# A nanobody against a Devosia DUF3828 domain-containing protein

The target is a DUF3828 domain-containing protein from an unclassified Devosia.

Target sequence: MKLSTLASAAIFLLPTAAFAADSTPADIGAIFCKASLEDDMSPFEAALTPDLSAVIAEAEAKNAEIQAATPNEKPPLGDGLPWRSWTDYADGCAVGTITEEAGKTLVEIRYSFTTSPDANYADHLVLIPATGNDSWQLDDINLIDGMTLRSVLAAAFAQ

Starting nanobody, numbered sequentially along its chain: QVQLQESGGGLEQAGDSLRLSCAASGLKFGLSVTGWFRQAPGKEREFVAYITWRSGDTYYTNSVKGRFTISRDNAKNTVYLQMNSLKPEDTAVYYCARALHPALLFSGETALYWGQGTQVTVSS

Computed backbone of the complex, before any changes:
């Protein structure tokens, strides 16, 4: 829900939710694959850490400003958020290795291209335990070449 | 180690055609999207077109739609810009660039790799 100014439709900072209680990192990876293949990332937009949610909200606000100033051109996020390393749609997605690093859980997401298997690659979800329950929130995505969801958003609007 | 080399620029008359090439060395052709930019004298560098490696999806700025075509040859690690119906306002230095994601091309300064540029001059 988007609101510019209002009492009836204020800019909403919805409380960030976590994934369902007792969801494992593997379950979350499977949900991510389904969302990615269906091109509907709304389940993850609802389960971000507060910090990541704020980063995304700021990037989307900057993108909207650029779109408003140049309505006949595609803005930097005109192809959506960089939920994956490659803009080309994969036709397969699978959960791979799950590891722990520095208090975070990394879930490998393996993308496959049936007609171009040399193009297969992997990204990693960065999950943080949600405070006060047995669930998780998405804090970042590690992309190829040392990029992350956060670093691509920062670079896309750097001046 | 990574280098992009543009070629094919030159002096043309309005209405003529010209084909630019962007050859890559030191990288596999499937790393990223490839974009063309141009910078006219006294103006900011502007986006022209991009193409994705795997699907070949393209996007063009409005001023060149219908006149310019971007294409790729994976075997040669080369991206082309076919420029038809040239106009004097197409006069610029044309640059190719590669980035991980299309969002990075629009900022211009965050492209991973840039070519050195090739001059296109169109006289009326």
């Amino acid at each position: 829900m988007k609101l510019s100014t209002l009492a009836s439709a204020a800019i909403f900072l919805l409380p960030t939710a976590a994934f369902a209680a007792d969801s494992t990192p593997a379950d979350i990876g499977a949900i991510f694959c389904k969302a990615s293949l269906e091109d509907d990332m709304s389940p993850f937009e609802a389960a971000l850490t507060p910090d990541l949610s704020a980063v995304i909200a700021e990037a989307e606000a900057k993108n909207a400003e650029i779109q408003a100033a140049t309505p006949n051109e595609k803005p930097p996020l005109g192809d959506g958020l960089p939920w994956r390393s490659w803009t080309d749609y994969a036709d397969g997605c699978a959960v791979g290795t799950i590891t722990e690093e520095a208090g975070k859980t990394l879930v490998e997401i393996r993308y496959s291209f049936t007609t171009s298997p040399d193009a297969n690659y992997a990204d990693h979800l960065v999950l943080i335990p949600a405070t006060g329950n047995d669930s998780w929130q998405l804090d970042d995505i590690n992309l190829i070449d040392g990029m992350t969801l956060r670093s691509v958003l920062a670079a896309a609007f750097a001046q | 180690q990574v280098q992009l080399q543009e070629s094919g620029g030159g002096l043309e008359q309005a209405g003529d055609s010209l084909r630019l090439s962007c050859a890559a060395s030191g990288l596999k052709f499937g790393l990223s999207v490839t974009g063309w930019f141009r910078q006219a004298p006294g103006k900011e560098r502007e986006f022209v077109a991009y193409i994705t490696w795997r699907s070949g999806d393209t996007y063009y700025t409005n001023s060149v739609k219908g006149r310019f075509t971007i294409s790729r040859d994976n075997a040669k690690n080369t991206v082309y810009l076919q420029m038809n119906s040239l106009k004097p306002e197409d006069t610029a230095v044309y640059y190719c660039a590669r980035a991980l994601h299309p969002a990075l091309l629009f900022s211009g300064e965050t492209a991973l790799y840039w070519g050195q540029g090739t001059q296109v001059t169109v006289s009326s």

Every structure here is predicted, and every verdict on binding is computed from those structures rather than measured.

## Around the target's Pro76 and Trp86

The first candidate makes the substitution A103D in the binder's CDR3, where Ala103 grazes the target's Pro76, Leu77 and Ala156. With A103D in place, the binder is predicted to underperform the starting design, our initial baseline. No reliable pose emerges. Those neighbours are all nonpolar, so a carboxylate would probably give up water without finding a partner.

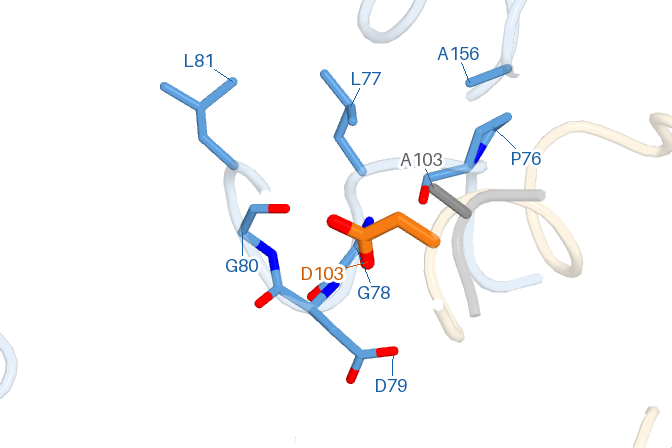
A103D, laid onto the earlier design's pose, near target Pro76, Leu77 and Ala156, with the old side chain gray, the new one orange and target residues blue. The close-ups each come from a single predicted structure, whose polar contacts are dashed; the text follows the consensus of the predictions, so the two can differ.

Next come L31G and H101R together. Leu31 in CDR1 brushes the target's Trp86, while His101 in CDR3 rests against Pro82 and Thr87. Here is the computed call for the pair: binding is down. The complex cannot be placed with confidence. Arginine may fit poorly where a compact ring sat, or glycine may loosen CDR1.

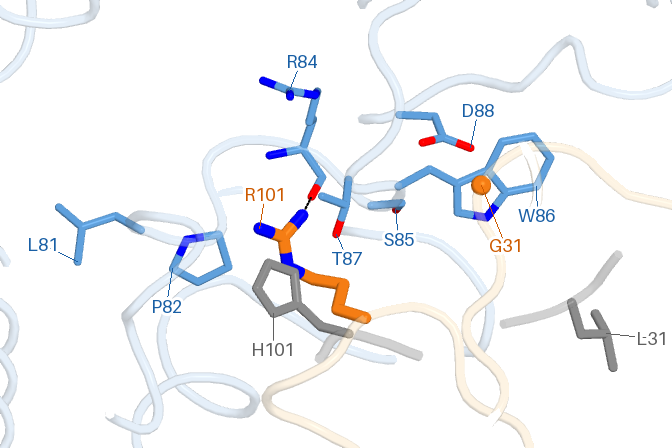
H101R and L31G with target Pro82, Trp86 and Thr87.

S32R is then paired with Y59W. Ser32 in CDR1 has only a glancing contact with the target's Trp86, whereas Tyr59 in CDR2 lies against Lys74 and hydrogen-bonds to its backbone. This variant is expected to bind less strongly than the baseline, and its pose is uncertain. Tryptophan lacks the tyrosine hydroxyl and both replacements add bulk, so either could be responsible.

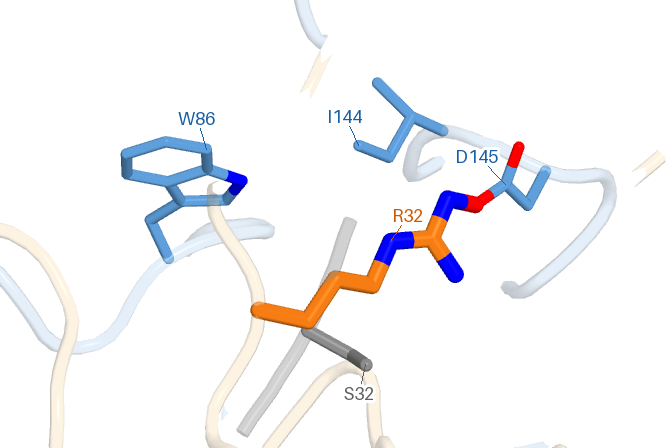
S32R with target Trp86, Ile144 and Asp145.

## The target's Lys74 loop and the edge of CDR3

The next candidate combines Y50V and F106I. Tyr50 in CDR2 hydrogen-bonds to the target's Lys74 and Asp79, and Phe106 in CDR3 leans on Lys74 and Pro76. The pair is predicted to diminish affinity, and it yields no dependable pose. Valine cannot supply the tyrosine's hydrogen bonds, a plausible cost, although this candidate cannot separate the two substitutions.

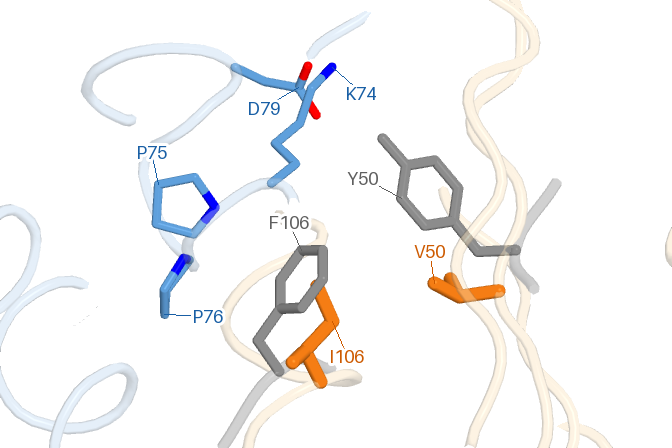
F106I and Y50V with target Lys74, Pro75, Pro76 and Asp79.

E109T changes a CDR3 glutamate that just reaches Gln159, the target's last residue. Computed for E109T: essentially unaltered binding. Thr109 makes no lasting contact, and the binder's framework residue Asn62 stops packing against the target's Asn72. Position 109 appears peripheral, and the baseline stays as it is.

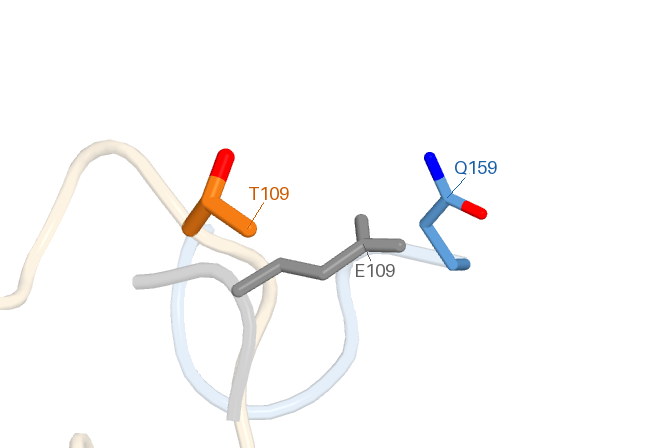
E109T with target Gln159.

Y50F and F106W alter the two aromatics again, with binder Tyr50 bonded to Lys74 and Asp79 and Phe106 resting on Lys74 and Pro76. With both in place, the modelled binder falls behind the baseline and has no trustworthy pose. Phenylalanine keeps the ring at position 50 but drops the hydroxyl, which is consistent with those hydrogen bonds mattering. The larger tryptophan could equally be crowding the loop.

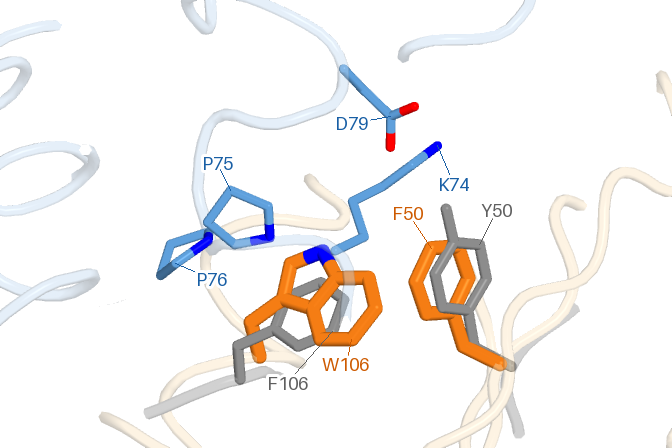
F106W and Y50F with target Lys74, Pro75, Pro76 and Asp79.

## CDR2 and CDR1 near the target's Asp88

R54T replaces a CDR2 arginine that lies against the target's Trp86, Asp88 and Phe113 and makes a backbone hydrogen bond to Asp88. The computed call for R54T is that binding is flat. Thr54 keeps the backbone bond and its contact with Asp88, and adds a second hydrogen bond there. Elsewhere, binder His101 bonds to the Gly80 backbone and Ala103 settles on Pro76, while Asn62 loses its packing on Asn72. The gains seem to offset the losses, and the baseline keeps Arg54.

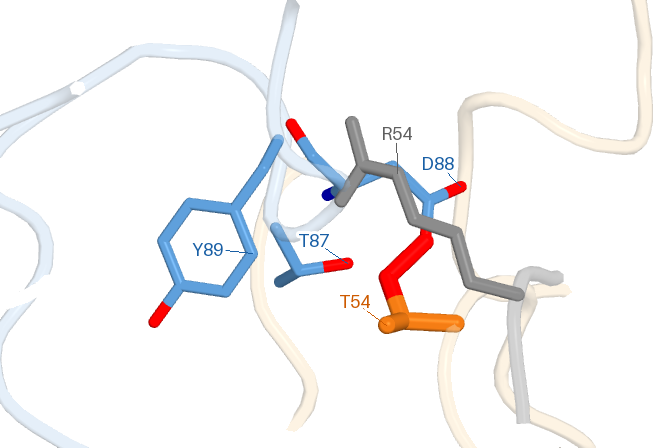
R54T with target Thr87, Asp88 and Tyr89, the old binder laid onto the new pose.

L31N and T52K arrive together. Leu31 in CDR1 only skims the target's Trp86, and Thr52 in CDR2 hydrogen-bonds to Asp88. This variant is predicted to bind far more strongly than the baseline, and it becomes the new baseline.

Asn31 now packs against Trp86, while Lys52 trades the Asp88 bond for a salt bridge with Asp79. Binder Tyr59 and Asn62 gain hydrogen bonds to Glu73, though Trp53 leaves Trp86. A long, positive side chain plausibly suits this acidic stretch of the target, but the gain belongs to the pair.

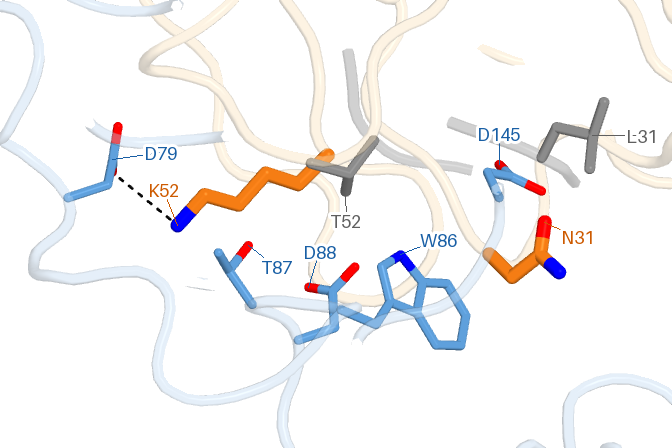
T52K and L31N with target Asp79, Trp86, Thr87 and Asp88.

## CDR3 against the target helix at Val152

L104S changes a CDR3 leucine that packs against Val152 and Ala155 on a target helix. The substitution is predicted to diminish affinity sharply. Ser104 makes only faint contact with Met147 and Val152, and binder Tyr59 loses its bond to Glu73. A small polar side chain probably leaves this hydrophobic patch uncovered.

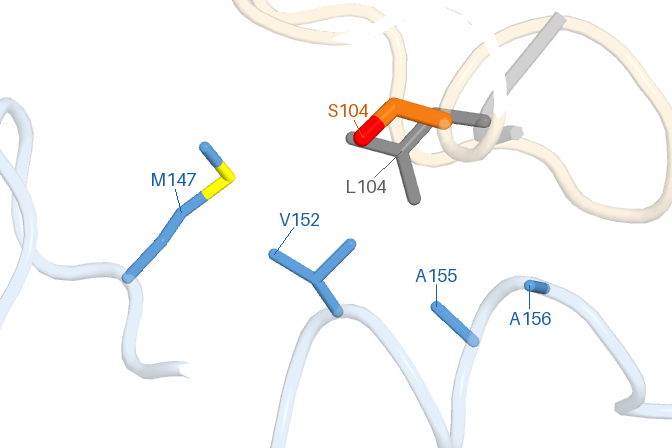
L104S with target Met147, Val152, Ala155 and Ala156.

The following candidate combines L104S with S107V. Beside Leu104 on the same helix, binder Ser107 touches Ala156 and hydrogen-bonds to the backbone of Ala155. Computed for this pair: much weaker binding, with no reliable pose. Valine cannot make that side-chain hydrogen bond, but L104S is costly enough alone that we learn little about position 107.

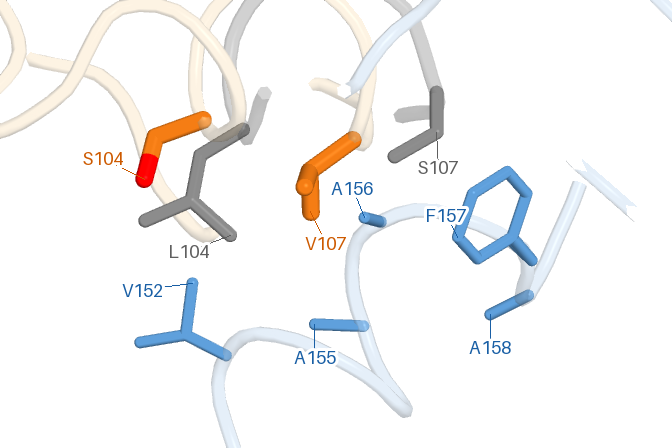
S107V and L104S with target Val152, Ala155 and Ala156.

## CDR2 and the target's acidic residues

K52L swaps out the binder lysine that forms the salt bridge with Asp79. With K52L in place, the binder is expected to underperform the baseline. Leu52 packs on the target's Thr87, binder His101 loses its own contact there, and Asn31 gains a bond to the Ala119 backbone. This single substitution supports a real role for Lys52: nonpolar contact apparently cannot replace the charge pair.

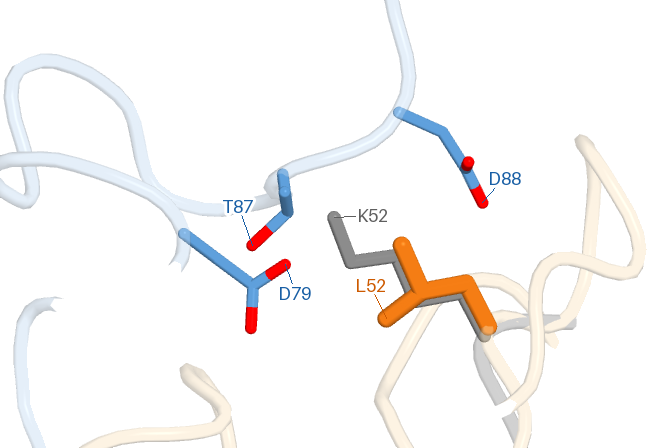
K52L with target Asp79, Thr87 and Asp88.

R54F comes with Y59M. In the current baseline, Arg54 bonds through its backbone to the target's Asp88, touches Asp88 and Phe113, and forms a salt bridge with Asp91. Tyr59 lies on Lys74 and hydrogen-bonds to its backbone and to Glu73. The predicted call for the pair is that binding is down.

Phe54 keeps the backbone bond and spreads across Trp86, Asp88, Phe113, Ser116 and Ala119, but the salt bridge is gone. Met59 retains only the packing on Lys74. Binder Asn62 also loses its backbone bond to Glu73, and Leu100 leaves Ser85. Since threonine was tolerated at 54 in the earlier baseline, the lost Tyr59 bonds are a reasonable but unproven suspect.

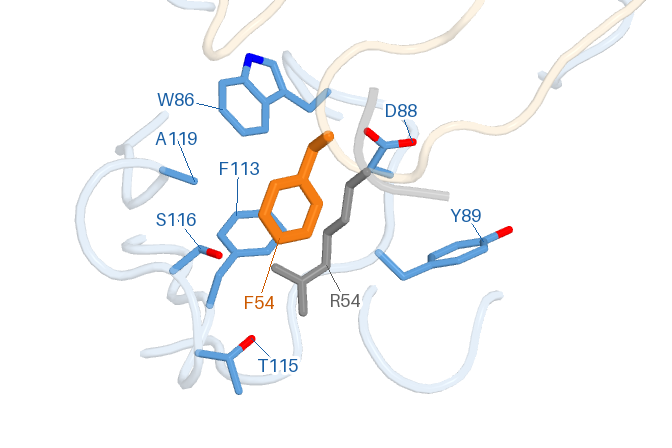
R54F with target Trp86, Asp88, Phe113, Ser116 and Ala119.

## Between the target's proline-rich loop and its helix

Y50K and A103G are tried together. Binder Tyr50 bonds to Lys74 and Asp79, while Ala103 lightly touches Pro76, Leu77 and Ala156. The variant is predicted to bind much less strongly than the baseline, and no convincing pose is found. Lys50 would bring a positive charge near both the target's Lys74 and the binder's Lys52, and glycine may make CDR3 too flexible. Their shares cannot be told apart.

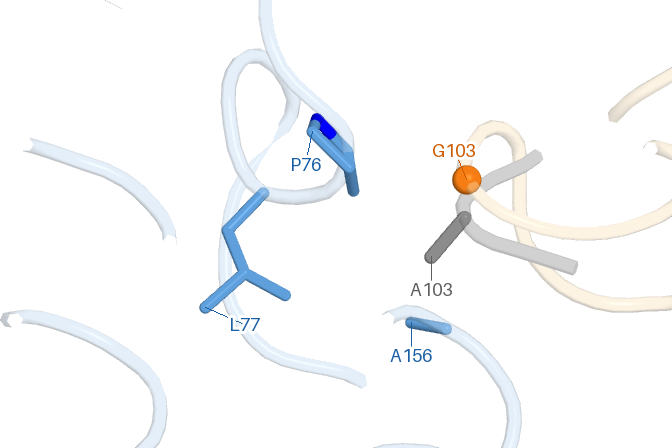
A103G with target Pro76, Leu77 and Ala156.

A103I, on its own, enlarges that same alanine beside the target's Pro76, Leu77 and Ala156. It is predicted to diminish affinity. Ile103 does pack against all three, plus Pro82 and Val152, and binder Leu100 gains contact with Asp145. However, Tyr59 and Asn62 lose hydrogen bonds to Glu73, and Leu100 loses Ser85. The added bulk may shift the whole binder, so that better local packing costs contacts elsewhere.

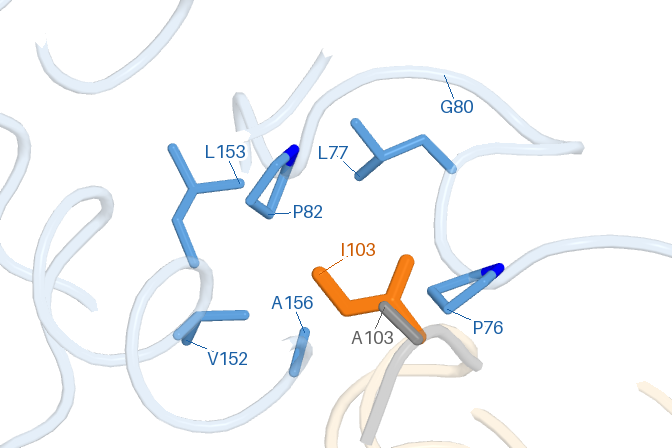
A103I with target Pro76, Leu77, Pro82, Val152 and Ala156.

P102G removes a CDR3 proline that sits against the target's Asp79 and Thr87. Computed for P102G: far weaker binding, with an unresolved pose. Proline restricts the backbone while glycine frees it, so the substitution probably sacrifices both a packing surface and the loop's preformed shape.

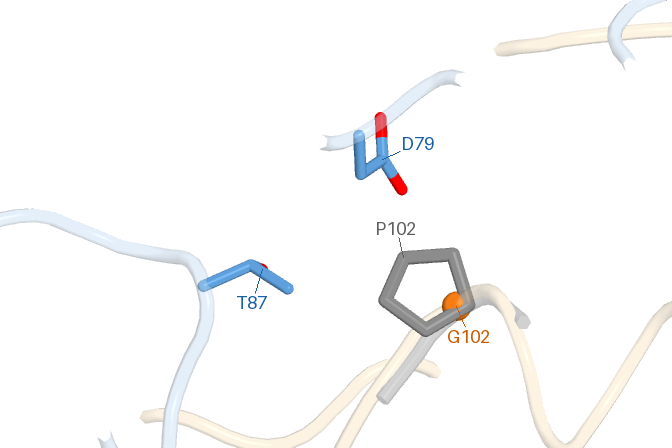
P102G with target Asp79 and Thr87.

F106I now appears alone, replacing the binder phenylalanine that rests on Lys74 and Pro76. With F106I in place, the binder is predicted to outbind the baseline, and the substitution is carried forward. Ile106 keeps both contacts and adds Pro75. A compact, branched side chain may follow this proline-rich surface better than a flat ring does. The result also points to Y50V as the liability in their earlier pairing, although that candidate had a different baseline.

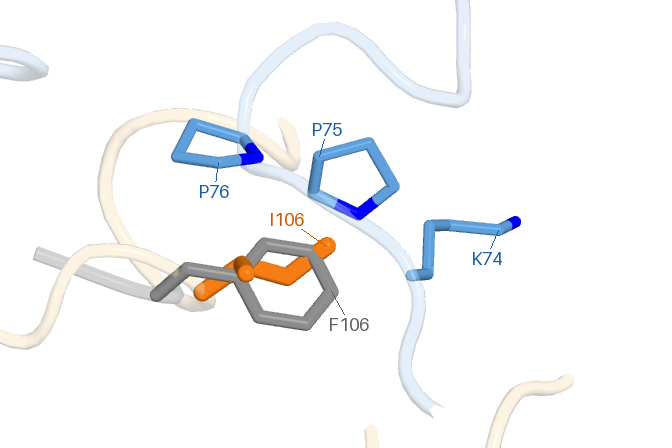
F106I with target Lys74, Pro75 and Pro76.

L104F puts an aromatic ring in place of the binder leucine on Val152 and Ala155. Here is the computed call for L104F: binding is sharply down. Phe104 holds both contacts and adds Met147, but binder Leu100 loses Ser85 and Leu143, and His101 loses its bond to the Gly80 backbone. The ring likely displaces neighbouring CDR3 residues. Taken with L104S, this suggests a site selective for size and shape as well as hydrophobicity.

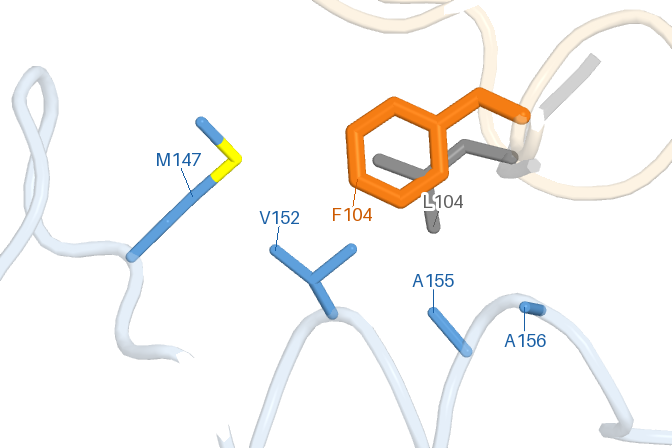
L104F with target Met147, Val152, Ala155 and Ala156.

## The whole interface

The best design carries L31N, T52K and F106I. It is predicted to bind far better than the starting nanobody, with moderate confidence in the modelled interface.

Final sequence: QVQLQESGGGLEQAGDSLRLSCAASGLKFGNSVTGWFRQAPGKEREFVAYIKWRSGDTYYTNSVKGRFTISRDNAKNTVYLQMNSLKPEDTAVYYCARALHPALLISGETALYWGQGTQVTVSS

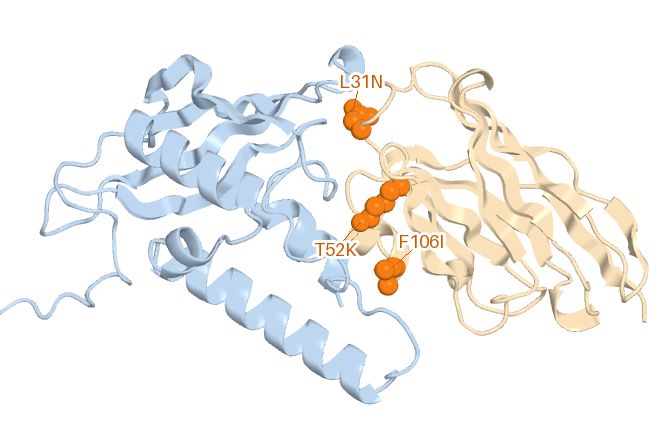
The final complex, with the target pale blue, the binder pale orange and the side chains that differ from the start as orange spheres.

The predictions favor a polar grip on the target's loop from Asn72 to Asp79. Binder Lys52 supplies a positive charge for Asp79, Tyr50 bonds to Lys74 and Asp79, and Tyr59, Thr61 and Asn62 bond to Glu73. Every candidate that replaced either tyrosine fared worse, though always alongside another substitution. Nearby, Asn31 packs on Trp86 and bonds to it through the backbone, and Ser55 bonds to Asp88.

In CDR3, the predictions favor closely sized, mostly nonpolar side chains: rigid Pro102 against Asp79 and Thr87, small Ala103 at Pro76, Leu104 on Val152 and Ala155, and Ile106 along Lys74 to Pro76. Leu100 covers Leu143, Ile144 and Met147, while His101 rests on Pro82 and bonds to the Gly80 backbone. Positions 54 and 109 each tolerated threonine in the starting design.

The models argue against trading the charge at 52 for a hydrophobic group, putting glycine at 102, adding an acid or bulk at 103, and making 104 either small and polar or aromatic. Extra contacts at one position are no sure predicted gain when they come at the expense of the rest of the interface.